Biochemist: The target is the epsilon subunit of Helicobacter DNA polymerase III, or possibly one domain of it: MAQAHHHIFKRLYENPISKEEFFGFLETLKNTESQESPQTQIELLKAKGFPLYEDNDCFGLQTKNTSLHKQKFCFVDIETTGTRPKEAQIIEIGAILYQDGKILDRFDELIFAPFVPEIITQITQITTDMLTNARQAHQVLREFKEFLGDSVFVAHNVGFDYSFVSYAMESEHLGELLNPKLCTIDLARRTILSKRYSLQYLNEFLGINTSIAHRAYADALTALEIFKISTLCLPHYITTTQDLIDFSKHSESKIKLR

The starting binder is a nanobody: QVQLQESGGGLVQAGGSLRLSCAASGTTVSTNPQGWYRQAPGKEREFVATILWNGITRYADSVKGRFTISRDNAKNTVYLQMNSLKPEDTAVYYCAVIETERGSTKYYTVYWGQGTQVTVSS

Predicted starting complex, target first:
């Protein structure tokens, strides 16, 4: 069964539509994809970070109407006790809010856990003792939700971080994420000539000197520096947030047409 | 490929000492965490000691003050000096090296040695 927000995104991607037409579309989803009224669906979309554009006449996608320099980007990296959200938890969130060439804010928090597997401590240097005194997940995730707002969620291999954070927020009754997302690996493949695109490889190859190994904030900062280099190499026609997102995925779409 | 070769196990009387060695090839011990784990009959494998890439060491509470982990970067070898041995220390001891990408609990690989038996008689 397709999720209602996926259908809403696809419809608004085509073009903006009148408010009457949009409410009618949401009513059809109420009967097949969602149990909520159109007004409730809009409120939930906004609360979850969905890129909803609204003016006096229409609804559309905010990412199609936002220039790159005006777009807020949130660079995120997490540390976890395992690779699967259902079986593990987030223990550290590092994030940087970035707009118009400037860092607007920083997020750097540990999350309570009763136990950290020793393998994870060996990788991260995060100990159980550090986490038993850390703040509870619901509080940290609520603060991160406010920090993230409606910004673009950016990460190096974004699928991992995005799905993990979205699952954790759902588990704490904060709702899933519907923010736009951008993968710095995907973008780097289109803009940087390199043999490999892992975070550590690009950090060394590009001469980025974030020296704090295996910590979420330092890795979020590294992803930001990779992104800044990528944006220096964009084709001239990449001007909106949606142009950038689509550009990062362009070759995969063409491969599928075969 | 990463290979770990353990040595130094054996039979020893309570109160005695042993020194375990783990020679690594296919990886660099100075840039990856290394450690020792042990498994007694009928028990799960448990952590004993680790040395991190920056030289910081950590120990299980049960061995603090008695065991010392060290490494020789030139020989690509990690050591576990075990003093004041107790019958409860009887186990198969495993060397481990953790290869990881920087800043990522998403991706890591643990390489294990074959194990060396340590038996502490009363």
């Amino acid at each position: 069964m397709a999720q209602a927000h996926h259908h809403i995104f696809k419809r608004l991607y085509e073009n903006p539509i009148s408010k009457e037409e949009f409410f009618g579309f949401l009513e059809t989803l109420k009967n097949t994809e969602s149990q909520e009224s159109p007004q409730t669906q809009i409120e939930l979309l906004k609360a979850k970070g969905f890129p909803l554009y609204e003016d006096n006449d229409c609804f559309g996608l905010q990412t199609k109407n936002t220039s790159l320099h005006k777009q807020k980007f949130c660079f995120v990296d997490i540390e976890t006790t395992g690779t699967r959200p259902k079986e593990a938890q987030i223990i550290e969130i590092g994030a940087i809010l970035y707009q118009d060439g400037k860092i607007l804010d920083r997020f750097d928090e540990l999350i309570f856990a009763p136990f950290v597997p020793e393998i994870i401590t060996q990788i991260t240097q995060i100990t159980t003792d550090m986490l038993t005194n850390a703040r509870q997940a619901h509080q940290v995730l609520r603060e991160f939700k406010e920090f993230l707002g409606d910004s673009v969620f950016v990460a190096h291999n974004v699928g991992f971080d995005y799905s993990f954070v979205s699952y954790a927020m759902e588990s704490e009754h904060l709702g899933e994420l519907l923010n736009p997302k951008l993968c710095t690996i995907d973008l780097a493949r289109r803009t940087i000539l390199s043999k490999r695109y892992s975070l550590q490889y690009l950090n060394e190859f590009l001469g980025i000197n974030t020296s704090i190994a295996h910590r979420a904030y330092a890795d979020a900062l590294t992803a930001l520096e990779i992104f800044k280099i990528s944006t220096l190499c964009l084709p001239h026609y990449i001007t909106t947030t949606q142009d950038l997102i689509d550009f990062s995925k362009h070759s995969e779409s063409k491969i599928k047409l075969r | 490929q990463v290979q770990l070769q353990e040595s130094g196990g054996g039979l020893v009387q309570a109160g005695g000492s042993l020194r375990l060695s783990c020679a690594a090839s296919g990886t660099t011990v100075s840039t990856n965490p290394q450690g020792w784990y042990r498994q007694a009959p009928g028990k799960e494998r448990e952590f004993v000691a680790t040395i991190l890439w920056n030289g910081i060491t950590r120990y299980a509470d049960s061995v603090k003050g008695r065991f010392t982990i060290s490494r020789d970067n030139a020989k690509n070898t990690v050591y576990l000096q075990m003093n004041s041995l107790k019958p409860e220390d009887t186990a198969v001891y495993y060397c481990a090296v953790i290869e990881t990408e920087r800043g990522s609990t998403k991706y890591y690989t643990v390489y294990w040695g074959q194990g060396t038996q340590v038996t502490v008689s009363s």

Numbering each chain sequentially, without an antibody scheme, how does it sit?

Structural biologist: The binder's CDRs and framework cradle the target's E118–T124 helix, while CDR3 also reaches the target's E79, D161 and D219. Every structure and outcome here is computed, with no affinity measured.

Biochemist: Do T100->H and Y107->Q in CDR3 improve predicted binding, or are they a liability?

Structural biologist: They're a large liability. T100 packs against the target's I123, and Y107 hydrogen-bonds to its N157. The variant has no reliable pose, so I can't say which change matters.

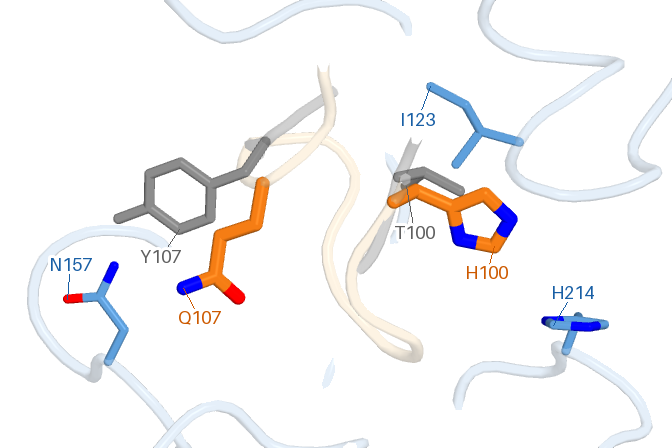
T100->H and Y107->Q with target I123, N157 and H214; old side chains are gray, new ones orange and target residues blue. Dashes in these pictures mark polar contacts in a single prediction; the description keeps to bonds found in a majority of the models.

Biochemist: Does pairing G35->R in CDR1 with W53->R in CDR2 give better predicted affinity?

Structural biologist: No, far poorer. G35 grazes the target's Q122, and W53 rests on its A213. The variant can't be placed confidently. Arginine may not fit where glycine sits, but the pair doesn't isolate that.

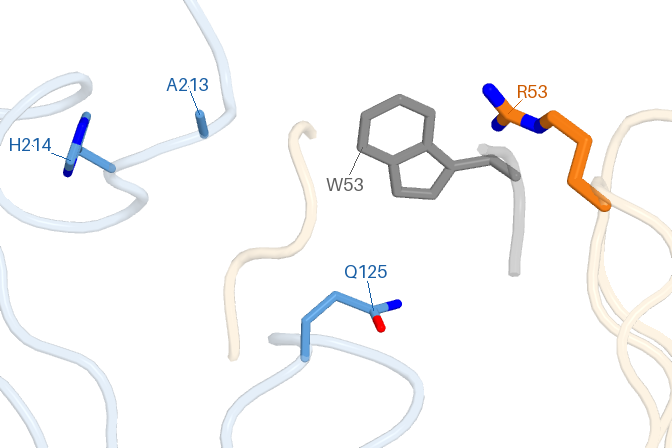
W53->R with target Q125, A213 and H214.

Biochemist: Suppose we introduce R102->F and T105->N in CDR3. What happens?

Structural biologist: Predicted binding decreases. R102 forms a salt bridge with the target's D219 and hydrogen bonds with Q200 and T210; phenylalanine just packs on I185. N105 keeps a bond to the target's T80 backbone and packs against the helix, but loses threonine's bonds to E79 and the T80 side chain. Either loss could contribute.

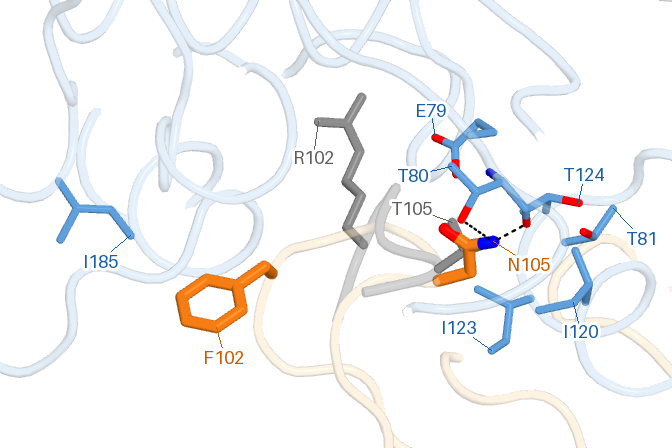
T105->N and R102->F with target E79, T80, I120 and I185.

Biochemist: Are L52->H in CDR2 and I98->N in CDR3 expected to help or hurt?

Structural biologist: They hurt badly. L52 lies against the target's Q122 and Q125, and I98 against its I119, Q122 and I123. No dependable pose emerges; polar replacements may suit that packing poorly.

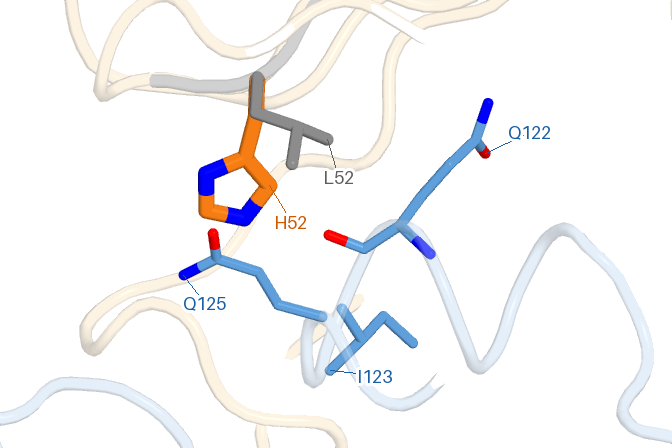
L52->H, laid onto the earlier design's pose, with target Q122, I123 and Q125.

Biochemist: Do I56->L in CDR2 and I98->Y beat the working design's predicted affinity?

Structural biologist: No, they fall far short, and the pose is unresolved. I56 only brushes the target's Q125, whereas I98 sits right on the helix. Both I98 replacements fare badly, suggesting a need for compact hydrophobic packing, though neither comes alone.

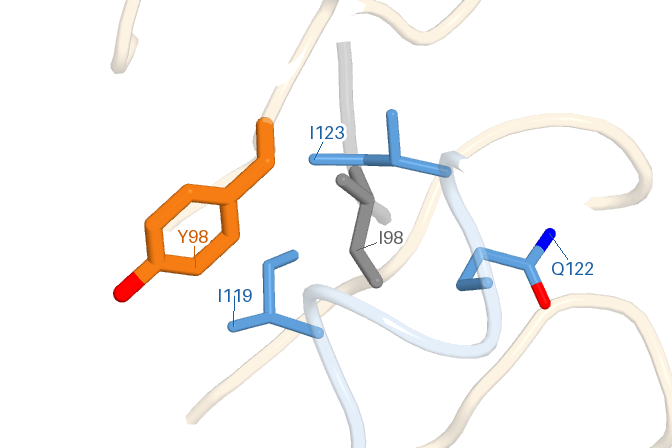
I98->Y with target I119, Q122 and I123.

Biochemist: What happens with N54->D in CDR2 and R102->S?

Structural biologist: Predicted binding stays about the same, so the working design is unchanged. D54 preserves the hydrogen bond to the target's Q125. S102 gives up arginine's salt bridge and hydrogen bonds and simply touches the target's L199. That network seems dispensable here, unless D54 compensates.

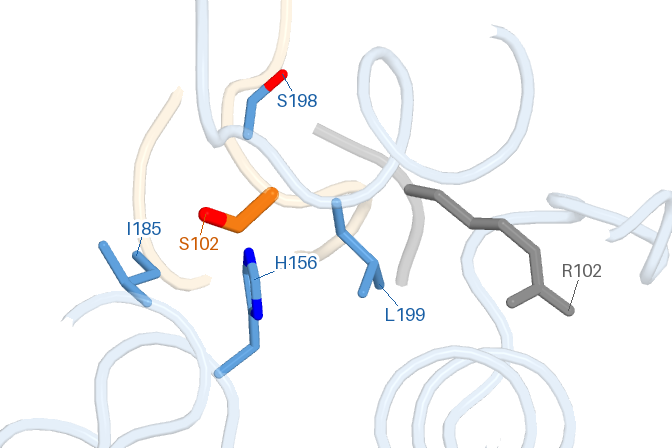
R102->S, with the old binder laid onto the new pose, and target H156, I185, S198 and L199.

Biochemist: Are P33->H in CDR1 and Y108->M in CDR3 a predicted gain or a liability?

Structural biologist: A severe liability. P33 packs on the target's Q122, and Y108 covers its I119 and I123. Proline's rigidity or tyrosine's shape may matter, but there's no trustworthy pose to check.

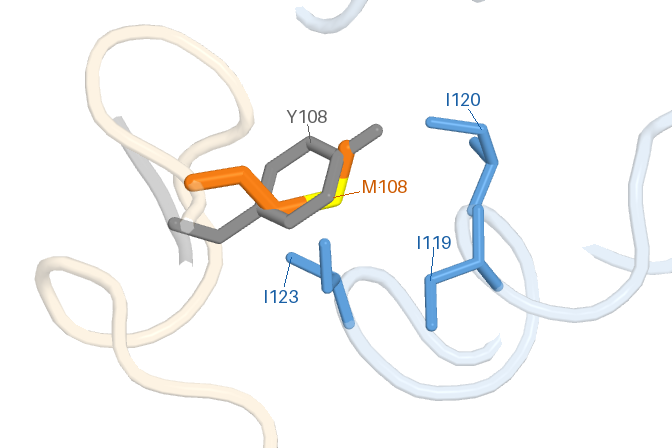
Y108->M with target I119, I120 and I123.

Biochemist: Does G35->D with R58->L in CDR2 give better computed affinity?

Structural biologist: No, much poorer, with no settled pose. R58 packs on the target's T121 and makes a salt bridge with E118, which leucine cannot do. Aspartate may also crowd the glycine site near the target's Q122.

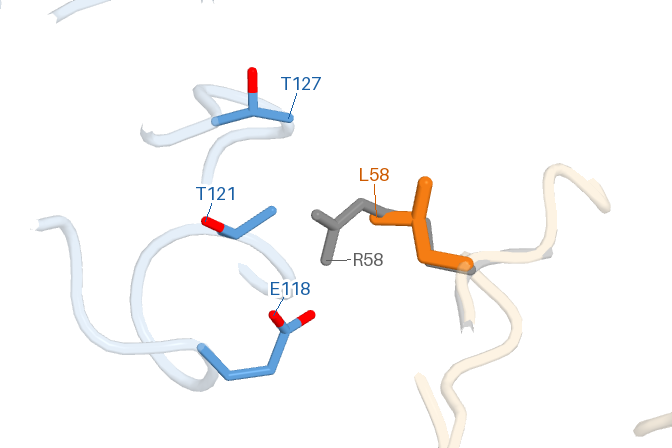
R58->L, laid onto the earlier design's pose, with target E118, T121 and T127.

Biochemist: Say we make Q34->N in CDR1 and N54->S. What does binding do?

Structural biologist: It's predicted to increase, and this becomes the working design. Q34 has no steady contact, but N34 hydrogen-bonds through its backbone to the target's Q122. The binder's Y37 also gains packing on I119. Meanwhile S54 only skims the target's Q125, and the binder's G103 loses its bond to H214. Closer seating on the helix may outweigh those losses.

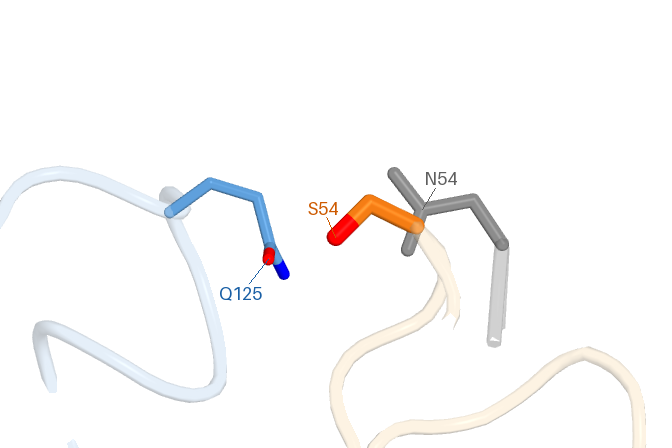
N54->S with target Q125.

Biochemist: Do R58->H and, in CDR3, G103->E improve modelled binding or harm it?

Structural biologist: They harm it greatly, leaving no credible pose. Histidine is shorter than arginine and mostly uncharged, so it probably can't sustain the salt bridge to the target's E118. G103 lies near the target's E79, which could repel a glutamate.

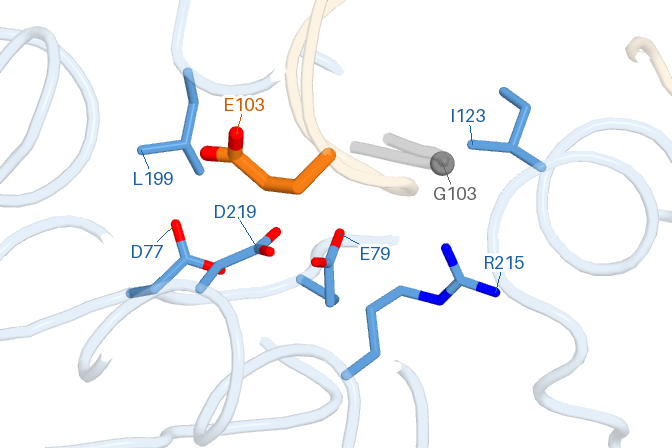
G103->E, laid onto the earlier design's pose, with target D77, E79, I123 and D219.

Biochemist: Do T50->V in CDR2 and Y108->F raise predicted affinity?

Structural biologist: No, they lower it sharply. Each removes a hydroxyl. T50 hydrogen-bonds to the target's Q122, which valine's side chain can't do, while Y108 packs on I119, I120 and I123. With the placement uncertain, I can't single out either hydroxyl.

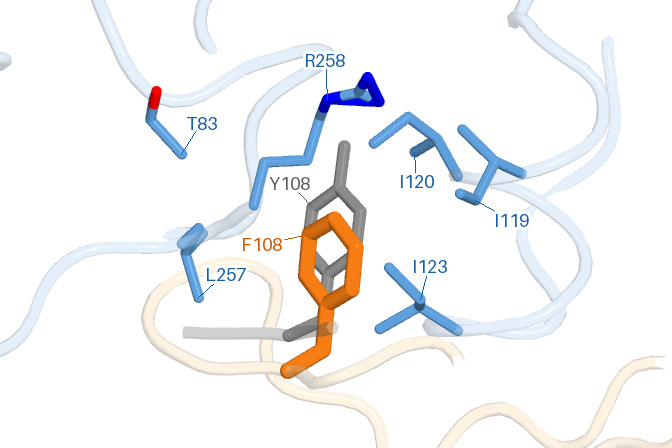
Y108->F with target I119, I120 and I123.

Biochemist: And if we introduce P33->L and R102->N?

Structural biologist: Expected binding drops steeply, and no convincing pose appears. The edits replace the proline against the target's Q122 and the arginine paired with D219. Since serine is tolerated at 102 and both proline replacements accompany large drops, I suspect P33->L, without proof.

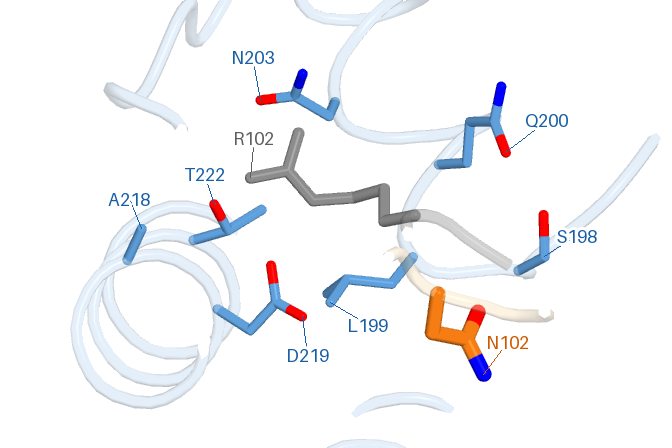
R102->N, laid onto the earlier design's pose, with target L199, Q200 and D219.

Biochemist: Are R102->K and T105->I a predicted improvement or a liability?

Structural biologist: A liability. K102 stays positive but only packs on the target's Q200, missing D219 and T210. I105 packs on the target's I120 and F160, with none of threonine's hydrogen bonds to E79 and T80. The binder's N34 also loses its bond to Q122. Both T105 replacements lose E79 and fare worse, hinting that it matters, though both also change R102.

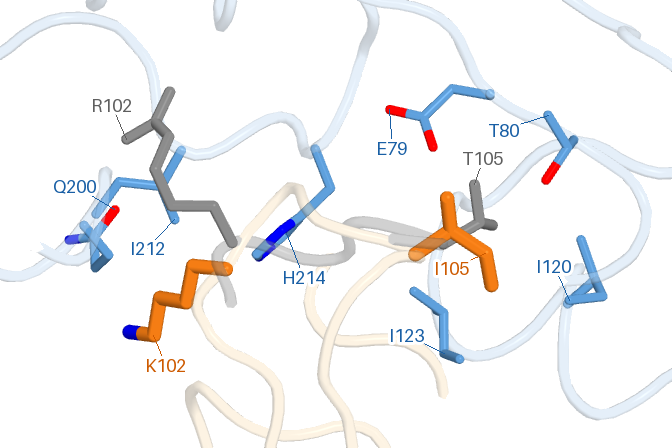
T105->I and R102->K with target E79, T80, I120 and Q200.

Biochemist: Does W53->R with I56->G give better affinity than the working design?

Structural biologist: Yes, better predicted affinity, and both edits carry forward. W53 packs on the target's Q125 and I212, whereas R53 makes only glancing contact with I123 and Q125. Position 56 has no steady contact either way, and the binder's N34 loses its bond to Q122, so the contacts don't explain the gain. Still, R53 can be accommodated, which points toward G35->R in that earlier pair, although the backgrounds differ.

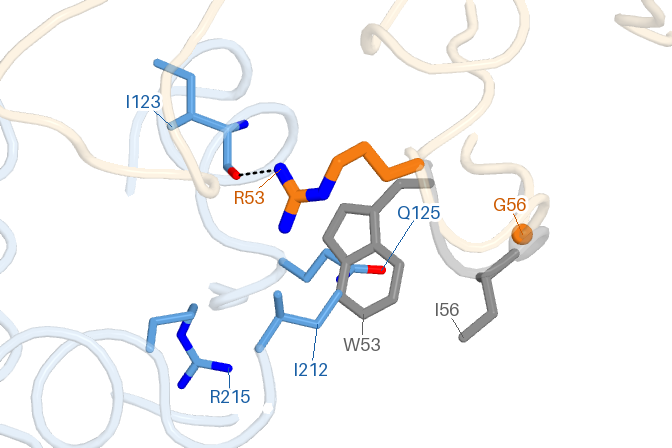
W53->R and I56->G with target I123, Q125, I212 and R215.

Biochemist: What happens to binding with L52->I and T100->S?

Structural biologist: It's predicted to decrease. I52 keeps leucine's packing on the target's Q125 but not Q122, and S100, a methyl group smaller, scarcely reaches I123. The binder's S54 loses a hydrogen bond to Q125 that it makes in the working design, while R102 gains one to T222. Looser packing on the helix may be the cost.

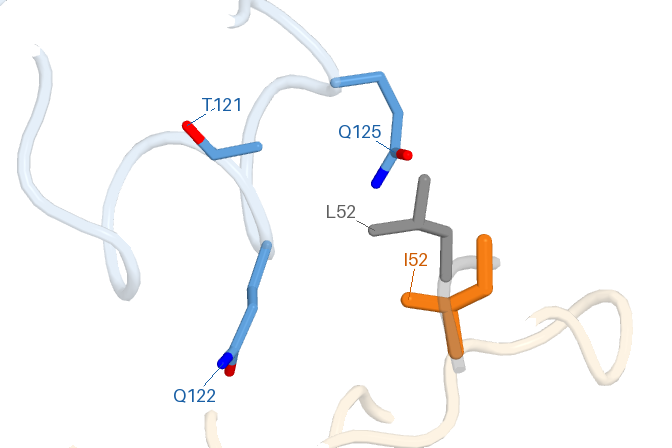
L52->I with target T121, Q122 and Q125.

Biochemist: Does L52->I with T57->I, both in CDR2, improve predicted binding or weaken it?

Structural biologist: It improves it, and both edits stay. Here I52 retains the target's Q122 and Q125 and adds T121. The binder's N34 regains its bond to Q122, Y37 packs on E118, and T50 switches its hydrogen bond from Q122 to E118. Position 57 has no steady contact before or after, so any effect is probably indirect. L52->I evidently fares differently with different partners: T100->S may hurt, T57->I may help, or both.

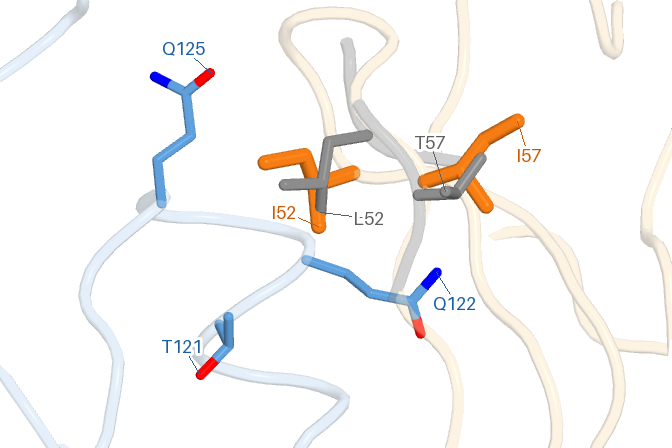
L52->I and T57->I with target T121, Q122 and Q125.

Biochemist: Which design is best overall?

Structural biologist: That last one, carrying Q34->N, L52->I, W53->R, N54->S, I56->G and T57->I. Its interface is confidently modelled, and it's predicted to bind far better than the start: QVQLQESGGGLVQAGGSLRLSCAASGTTVSTNPNGWYRQAPGKEREFVATIIRSGGIRYADSVKGRFTISRDNAKNTVYLQMNSLKPEDTAVYYCAVIETERGSTKYYTVYWGQGTQVTVSS

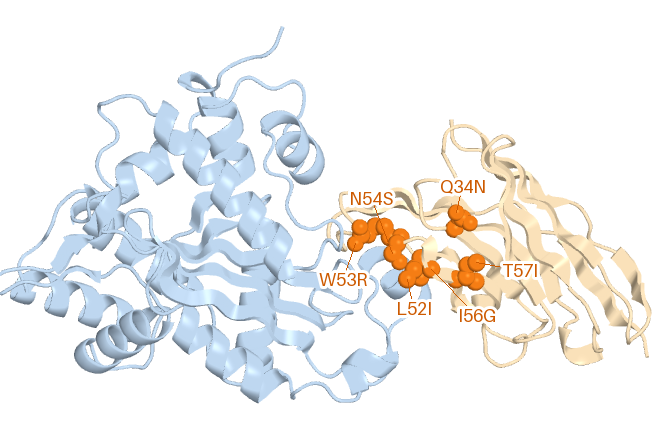
The final complex, with the target pale blue, the binder pale orange and side chains that differ from the start as orange spheres.

Biochemist: So what does this target want from a binder?

Structural biologist: The predictions favor a close fit around its E118–T124 helix. The target's I119, I120 and I123 take nonpolar packing from the binder's I98, T100, Y108 and V110. Its Q122 is packed by P33 and I52 and hydrogen-bonded by Y37 and the backbone of N34, I51 and R53. Its E118 pairs with the positive R58 and the hydroxyl of T50. In the final model, R53 also bonds to the target's H214, and S54 to Q125.

Beyond the helix, they favor a small hydroxyl side chain at binder position 105 for the target's E79 and T80, and lysine at 106 for D77 and D161. R102 pairs with the target's D219, though serine is tolerated in one variant.

They disfavor variants that put charged side chains at the binder's G35 or G103, replace P33, R58, I98, T105 or Y108, or alter T50 or T100. Since the edits all come in pairs, those individual preferences remain inferences. The predicted gains come from adjusting CDR1 and CDR2 while leaving CDR3 intact.